# Reworking a nanobody against the iron-sulfur carrier ErpA

The target is ErpA, the iron-sulfur cluster insertion protein, which helps bacteria deliver iron-sulfur clusters to the enzymes that need them. The chain modelled here, which may be one domain of the protein, is:

Target sequence: MNVVFTESAANQAKVILAGEGDDKLNVRCFIQGGGCSGFQYGFTLDSIKEDDWIFETNGAKLLIDPMSGVYFKDATIDYVNDPLKGSMFIINNPNAKSTCGCGSSAAF

The binder is a nanobody, a single antibody domain that usually grips its target with three loops, CDR1, CDR2 and CDR3. Residues are numbered sequentially along each chain, not by an antibody scheme.

Starting nanobody: DVQLQESGGGLVQAGGSLRLSCAASGSIFFYFYVGWWRQAPGKEREFVARILSSGRTRLADSVKGRFTISIDSAENTLALQMNRLKPEDTAVYYCFAYSLPRYWGQGTQVTVSS

Folding the sequences together gives this model.
């Protein structure tokens, strides 16, 4: 499974994790049912679990559970600065047929 | 741009309970964590509680054992259950979502009378 965890996303993950003060935490990206398009993306801070997919960039780890991983093949996890919408993590997911305007939901 | 809307504030007697809710314009799971801060008159904003979508929580020492933070994934809302309220809990309570920068709600007033 190929997932791109960009340097921009990794650098921001480091900033967030440094502010948390718990060295067991890493960024987790996941998907679950619900939302306006049928599935919701999510980001959280979590410890590594036995069956996680782990993607490392610049010393930061991105965790994806195996059930979510089915939906993230060839996806890009990025961090962008939009002057109008603010700075945010985004997901470019070629597996999605559509994405809602806020970027938090997708159809497959 | 993210919008957060608090509800559930009000006037309550000391020893009473309130439940605050926060609705977000997008999925609440899109953020690294969500939580509550409060600001009493003449004081700096102070941390109250935060929760990860995994369910892991952190609460300020001043509210541990009295407040519970939770996410209702079915309703896409963040909640703060506040029990055994004290006059020093009187403040404007702000919902926040963290992804850098932090996003804040408008605030909801909680007043605890003796």

All of this is in silico: the poses are modelled, and the rankings come from a model's own scoring of the interface, not from a binding experiment.

The starting design has a CDR1 rich in aromatics (Phe30, Tyr31, Phe32, Tyr33), a CDR2 with Leu52, two serines and nearby arginines, and a short CDR3 running Tyr98-Ser99-Leu100-Pro101-Arg102. How it sits on ErpA is unclear, because the model does not place it with any confidence. Its own contacts therefore can't be read reliably. Each mutant below is compared with the current lead, which at first is this starting design.

## 1. P101A

The first swap replaces Pro101, in CDR3, with alanine. The mutant ranks higher than the start and becomes the current lead. With no trustworthy pose for the parent, there is no "before" to compare. In the new pose, Ala101 sits against the target's Met88, a strand residue. A small nonpolar side chain suits a nonpolar neighbour like methionine, but the contacts can't show why proline is predicted to do worse.

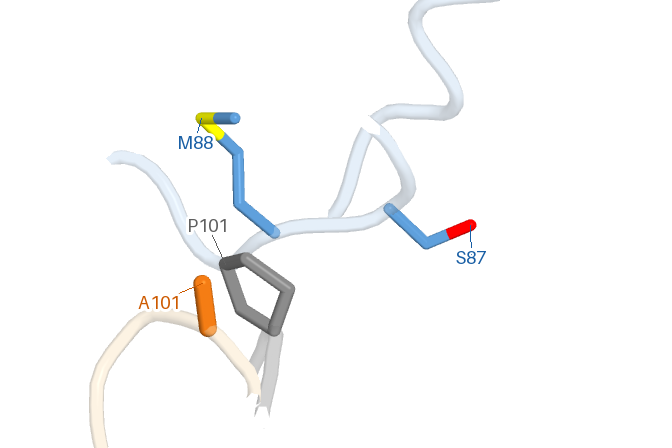
Close-up of P101A, with the old side chain in gray, the new one in orange and the target's Ser87 and Met88 in blue; the old binder is laid onto the new pose. Each close-up shows one of several predicted models, with close polar atoms joined by dashes; only those that persist from model to model count as bonds in the text.

## 2. Y33F

This swap removes the hydroxyl from Tyr33 in CDR1. The predicted affinity hardly moves, so the lead keeps its tyrosine. Tyr33 only grazes the target's Glu20, and Phe33 makes an equally light touch on Ile16. Leu52 in CDR2 now rests on Glu20, yet the ranking doesn't respond. The ring stays at the margin either way, which probably explains why its hydroxyl matters so little.

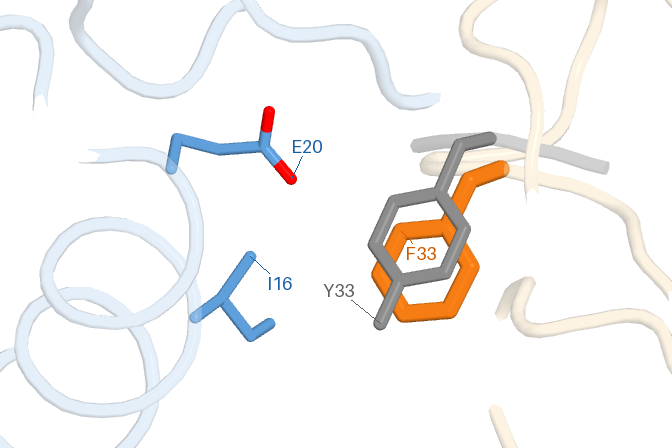
Close-up of Y33F, with the target's Ile16 and Glu20.

## 3. Y31A

Here the large Tyr31 of CDR1 is cut back to alanine. The mutant is more likely to bind, by the model, and Y31A is carried forward. Tyr31 had only a slight contact with the target's Phe43 and Thr44. Ala31 instead forms a backbone-to-backbone hydrogen bond with Phe43, while the similar bond from Phe32 disappears. In CDR3, Arg102 gains a hydrogen bond to the target's Tyr79, but Leu100 gives up its packing on Phe89 and Gly103. Since the tyrosine was doing little, its bulk may have been more of a hindrance than a help.

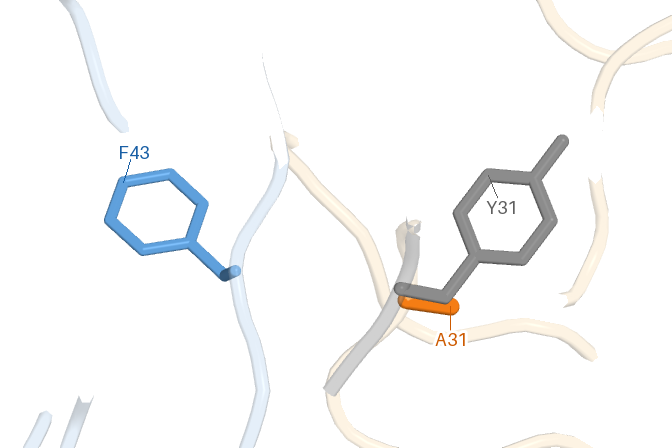
Close-up of Y31A, with the target's Phe43.

## 4. F32M

Phe32, the next residue along CDR1, becomes methionine. This costs a great deal: the mutant ranks far lower, and Phe32 stays. In the lead, the phenylalanine packs into a greasy group on the target made of Ile16, Val27, Phe43, Leu45 and Phe89. Met32 keeps most of that, losing Val27, touching Thr44 and adding a backbone hydrogen bond with Phe43. Elsewhere, Arg102 loses its bond to Tyr79. The contact list alone looks too similar for so large a predicted loss; a likely factor is that methionine, though nonpolar, has no aromatic ring to offer this pocket.

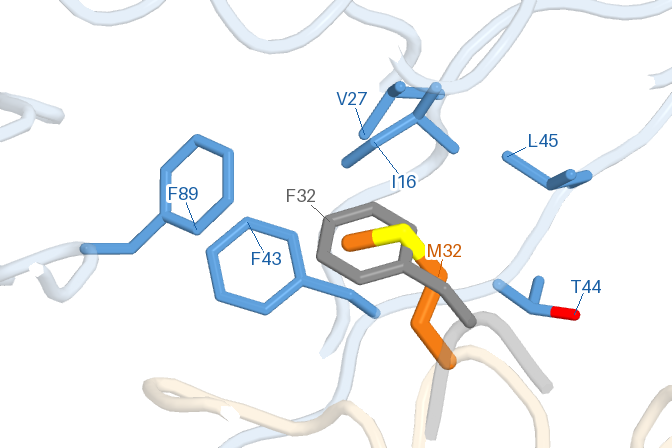
Close-up of F32M, with the target's Ile16, Val27, Phe43, Thr44, Leu45 and Phe89.

## 5. S99G

In CDR3, Ser99 is reduced to glycine. The mutant ranks level with the current lead, which is left as it was. Ser99 makes only a faint contact with the target's Phe89, and Gly99 lies just as lightly near Phe43 and Phe89. With so little touching the target, there is little for the swap to take away.

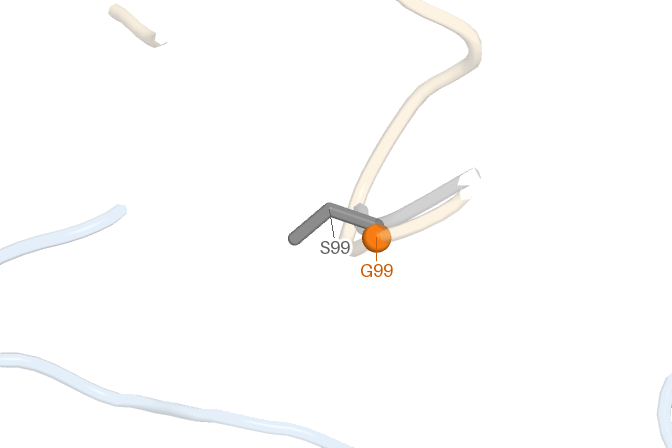
Close-up of S99G; no target residue is close enough to be drawn.

## 6. S99D

The same serine is now exchanged for aspartate. This time the mutant is predicted to bind far worse, and it is dropped. Asp99 shifts its light contact from Phe89 to the target's Ser104. Phe32, Leu52 and Leu100 all pick up contacts, but Arg102 loses its hydrogen bond to Tyr79. Since glycine is tolerated here, losing the serine is not the problem; the negative charge that aspartate brings is the likelier culprit.

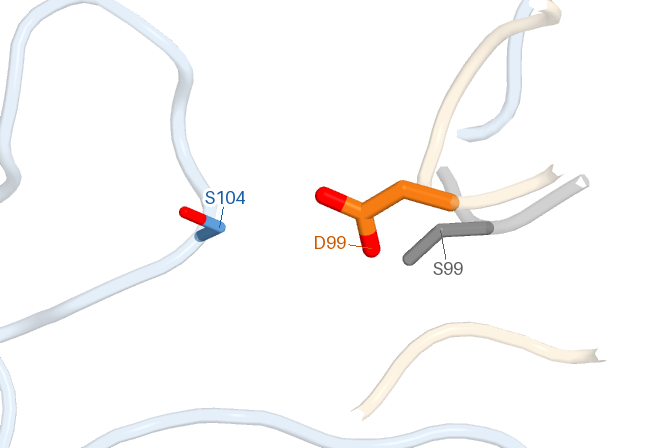
Close-up of S99D, with the target's Ser104.

## 7. L100M

Leu100, near the tip of CDR3, is swapped for methionine. The model expects enhanced affinity, and Met100 enters the lead. Leucine packs on the target's Phe43 and Ser104 and forms a backbone hydrogen bond with Phe89. Methionine keeps all of this and also reaches Ile91. Its longer, unbranched side chain plausibly covers more of this nonpolar surface.

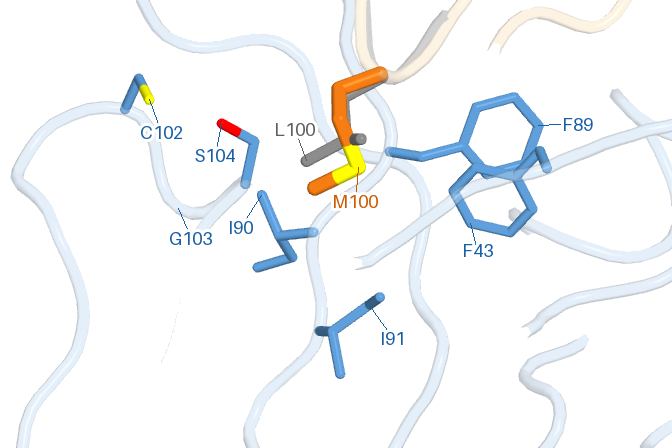
Close-up of L100M, with the target's Phe43, Phe89, Ile90, Ile91, Cys102, Gly103 and Ser104.

## 8. F30L + F32M

Two CDR1 phenylalanines change together, Phe30 to leucine and Phe32 to methionine. The pair ranks far lower, and neither swap is kept. Leu30 holds on to the target's Phe30 and Gln32 and to Gln40, losing only Gly42, and keeps its backbone bond with Phe43. Met32 repeats the pattern it showed alone, again without Val27. Because F32M was just as damaging by itself, it may account for much of this loss, though the pair cannot say what F30L contributes.

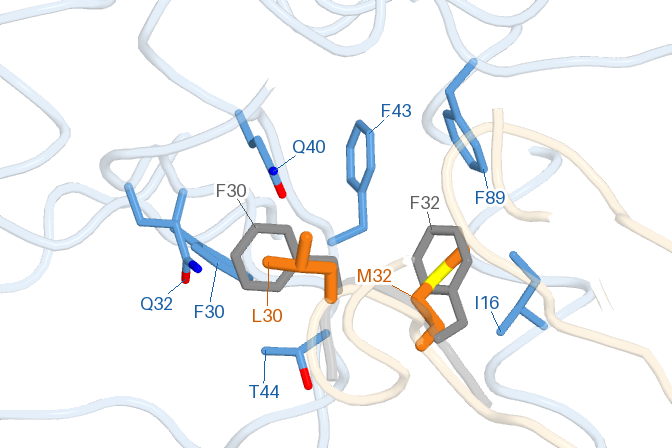
Close-up of F30L + F32M, with the target's Ile16, Phe30, Gln32, Gln40, Phe43, Thr44 and Phe89.

## 9. M100F

Met100 is replaced by phenylalanine. The result is a draw, so methionine remains. Phe100 keeps every contact methionine had, including the backbone bond with Phe89, and adds packing on the target's Tyr41 and Phe89. Those extra contacts bring no predicted gain, and the pose doesn't show why. The site seems to accept either side chain, both being large and nonpolar.

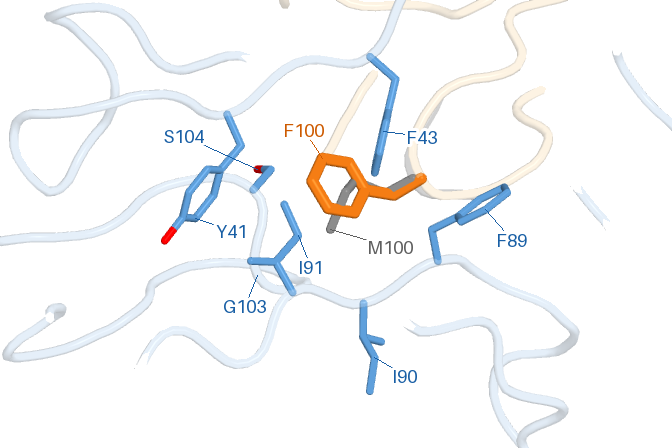
Close-up of M100F, with the target's Tyr41, Phe43, Phe89, Ile90, Ile91, Gly103 and Ser104.

## 10. A31L + Y98L

This mutant puts leucine at two places, Ala31 in CDR1 and Tyr98 in CDR3. It is predicted to bind far worse, and the lead stands. Leu31 loses the backbone bond with Phe43 and only brushes that residue and Thr44. Leu98 still packs on the target's Ile16 but cannot replace tyrosine's hydrogen bond to Gln12, because its side chain has no polar group. Either change could be responsible, and the pair does not separate them.

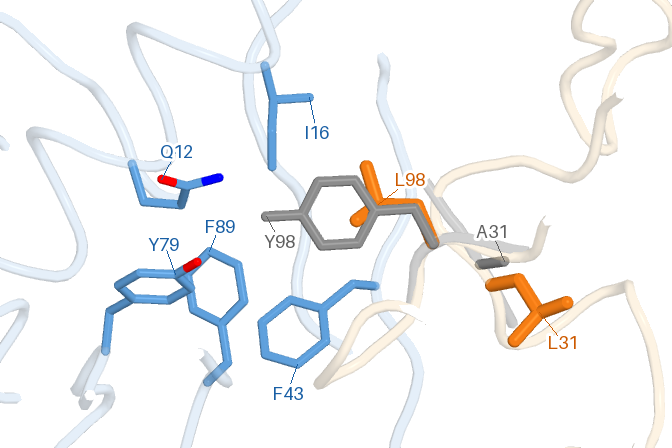
Close-up of A31L + Y98L, with the target's Gln12, Ile16, Phe43, Tyr79 and Phe89.

## 11. S53Y

In CDR2, the small Ser53 becomes tyrosine. The swap is expected to reduce affinity, and serine is retained. Ser53 hydrogen bonds to the target's Thr44; Tyr53, despite its own hydroxyl, makes only a glancing contact there. Tyrosine's size is a reasonable explanation, since a polar group is still present but the bond is gone.

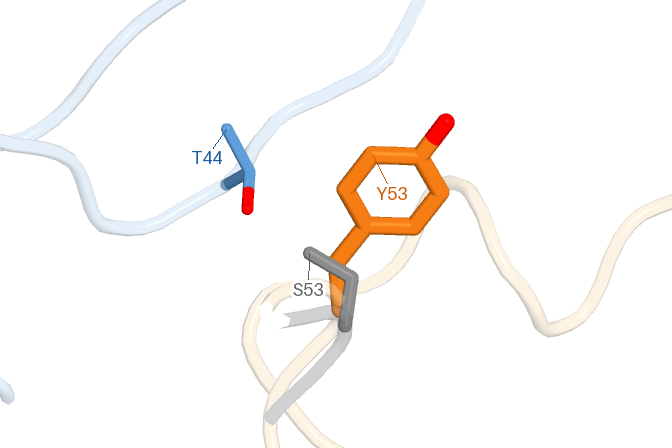
Close-up of S53Y, with the target's Thr44.

## 12. F30L + S99G

F30L returns, now paired with S99G. The ranking is essentially unchanged, and neither swap is adopted. Leu30 keeps all of phenylalanine's contacts, with Phe30, Gln32, Gln40 and Gly42 of the target, plus the backbone bond with Phe43. Gly99 still just meets Phe89. Ala31 loses its own bond to Phe43, while Phe32 and Met100 each gain a neighbour. Position 30 seems to need a nonpolar side chain more than an aromatic one, at least in this pairing.

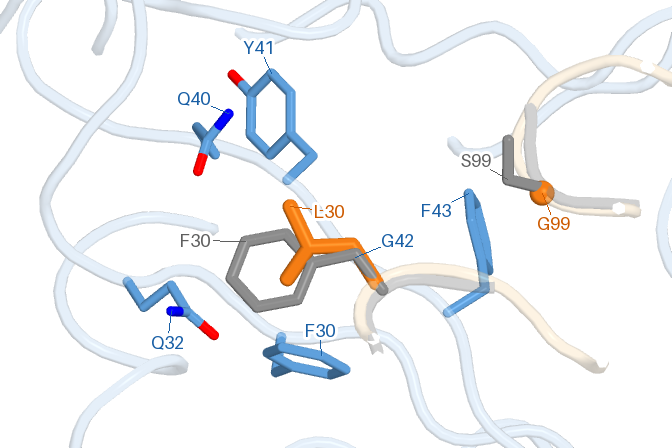
Close-up of F30L + S99G, with the target's Phe30, Gln32, Gln40, Tyr41, Gly42 and Phe43.

## 13. F32L + Y98L

Leucine now replaces both Phe32 and Tyr98. The predicted loss is large, and the lead is unchanged. Leu32 packs only on the target's Phe43 and Thr44, giving up Ile16, Val27, Leu45 and Phe89, though it forms a backbone bond with Phe43. Leu98 again keeps Ile16 and loses the hydrogen bond to Gln12. Two aromatic side chains go at once, so the blame can't be divided, but the damage at 32 fits what methionine did there.

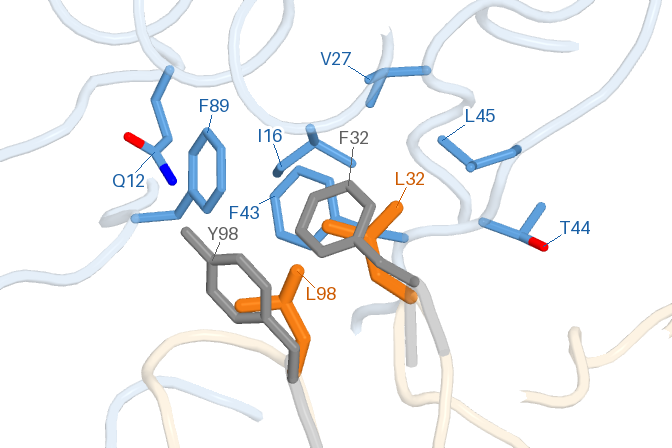
Close-up of F32L + Y98L, with the target's Gln12, Ile16, Val27, Phe43, Thr44, Leu45 and Phe89.

## 14. L52Y + S99T

Leu52 in CDR2 becomes tyrosine while Ser99 in CDR3 becomes threonine. Together they rank higher, and both are carried forward. Leu52 packed only on the target's Glu20. Tyr52 packs on Gly19, Glu20 and Leu45, and its side chain hydrogen bonds to the backbone of Gly19 and Glu20. Ser53 and Ser54 also gain contacts, whereas Arg50 loses a salt bridge with Glu20 and CDR1 loses two backbone bonds to Phe43. Thr99 touches Phe89 as lightly as serine did. The contacts point to tyrosine, which is both aromatic and polar, but the pair doesn't prove it.

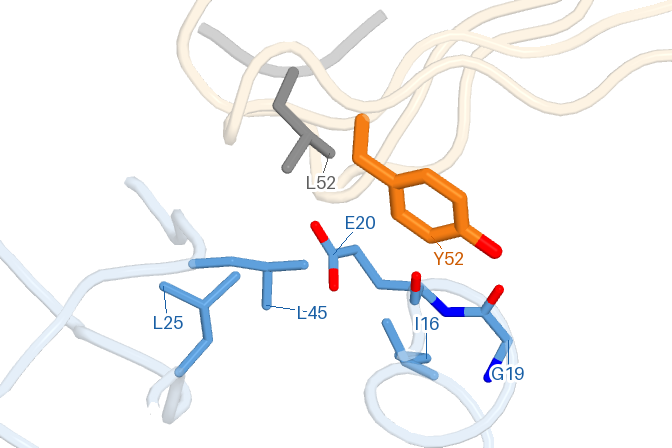
Close-up of L52Y, with the target's Ile16, Gly19, Glu20, Leu25 and Leu45.

## 15. R58N

Arg58, at the far end of CDR2, is shortened to asparagine. The model sees no meaningful difference, so arginine stays. Its side chain hydrogen bonds to the backbone of Gly19 and Glu20, while Asn58 merely skims Gly19. Losing those bonds costs nothing visible, perhaps because Tyr52 already bonds to the same stretch.

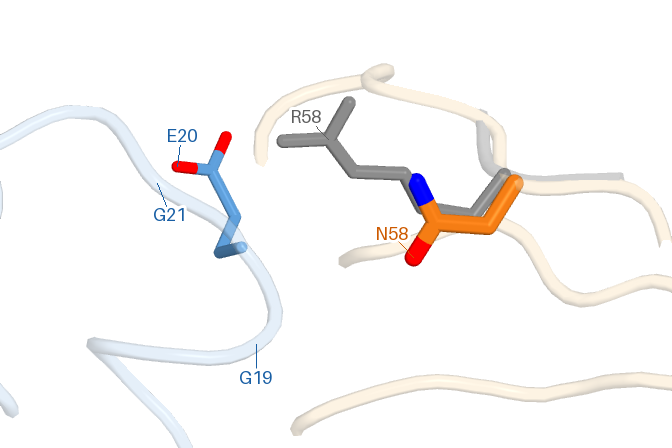
Close-up of R58N, with the target's Gly19, Glu20 and Gly21.

## 16. F30Y

Phe30 gains a hydroxyl by becoming tyrosine. The mutant neither climbs nor falls, and phenylalanine stays. Tyr30 keeps the packing on the target's Phe30, Gln32, Gln40 and Gly42 and adds a hydrogen bond to Gln32. That bond earns no predicted benefit, and the contacts do not say why.

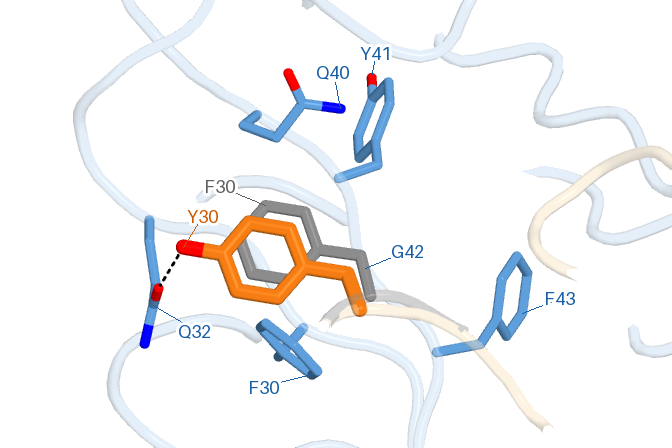
Close-up of F30Y, with the target's Phe30, Gln32, Gln40, Tyr41, Gly42 and Phe43.

## 17. Y52K

Tyr52 is exchanged for lysine, a positive charge facing the target's acidic Glu20. The mutant is much less likely to bind, by the model, and tyrosine is kept. Lys52 does form a salt bridge with Glu20 and still packs on Glu20 and Leu45. It loses the packing on Gly19 and the hydrogen bonds to the backbone of Gly19 and Glu20. Charge pairing apparently does not make up for the lost aromatic ring and its hydroxyl.

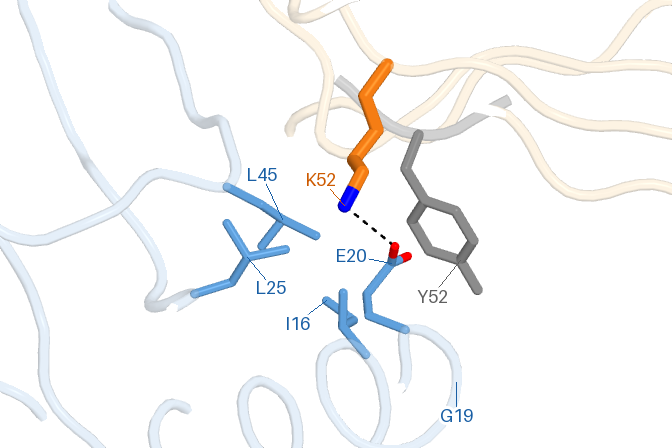
Close-up of Y52K, with the target's Ile16, Gly19, Glu20, Leu25 and Leu45.

## 18. F32M + M100Y

Phe32 becomes methionine and Met100 becomes tyrosine. The pair ranks far lower and is set aside. The model no longer places the binder confidently, so the new contacts can't be interpreted. What is at stake is clear from the lead: Phe32 fills the pocket around Phe43, and Met100 packs from Phe43 to Ser104. F32M was harmful alone, but the share belonging to M100Y stays unknown.

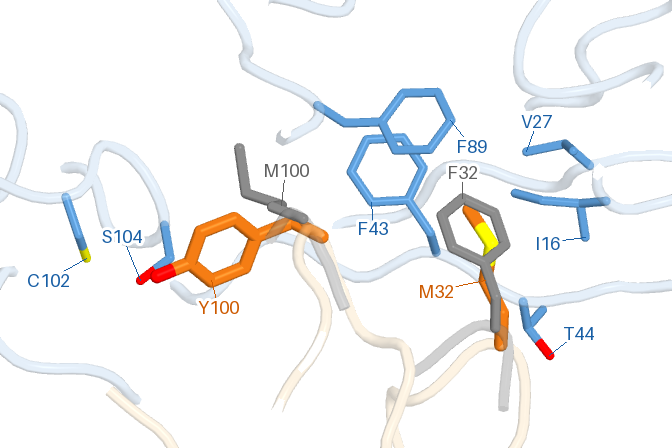
Close-up of F32M + M100Y, with the target's Ile16, Val27, Phe43, Thr44, Phe89, Cys102 and Ser104.

## The final design

The overall best is the lead from L52Y + S99T, which also carries P101A, Y31A and L100M. It ranks far higher than the starting design, and the model now places it confidently.

Final nanobody: DVQLQESGGGLVQAGGSLRLSCAASGSIFFAFYVGWWRQAPGKEREFVARIYSSGRTRLADSVKGRFTISIDSAENTLALQMNRLKPEDTAVYYCFAYTMARYWGQGTQVTVSS

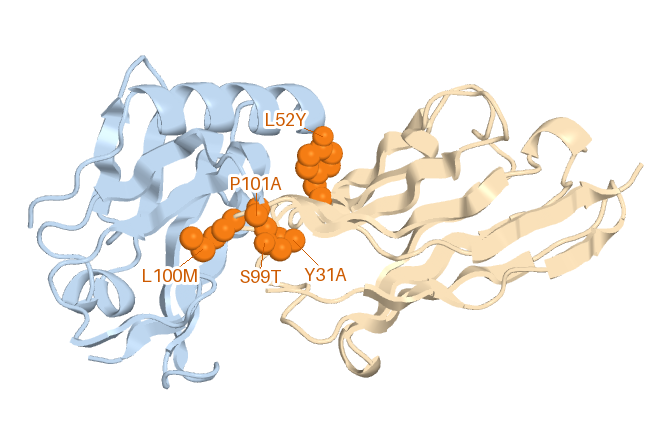
The whole final complex, with the target in pale blue, the binder in pale orange and the side chains that differ from the start as orange spheres.

## What this target wants from a binder

The predictions favor a nonpolar core with polar contacts around it. At the core, Phe32 fills the pocket formed by Ile16, Val27, Phe43, Leu45 and Phe89. Every mutant that replaced it with methionine or leucine fell far behind, and methionine did so alone, so an aromatic side chain is the safest choice. Beside it, position 100 wants a long nonpolar side chain: methionine is predicted to beat leucine, and phenylalanine to match methionine. Position 30 is more forgiving, with tyrosine equivalent to phenylalanine, and leucine tolerated when paired with S99G.

Around Gly19 and Glu20, the predictions favor tyrosine at 52, which combines packing with hydrogen bonds. Its arrival was tied to S99T, but lysine's poor showing supports it. Ser53 should stay small and polar to hold Thr44. Tyr98, bonded to Gln12, looks worth keeping, although its loss was only seen alongside other swaps. Arg58 appears replaceable.

As for what to avoid, the clearest warning is a negative charge at 99, where glycine is harmless. Bulk at 31 is also doubtful: alanine is predicted to beat tyrosine, and leucine failed, though in company with Y98L. Finally, more contacts did not always mean a better ranking, so a new hydrogen bond or salt bridge is worth little if it costs the packing beneath it.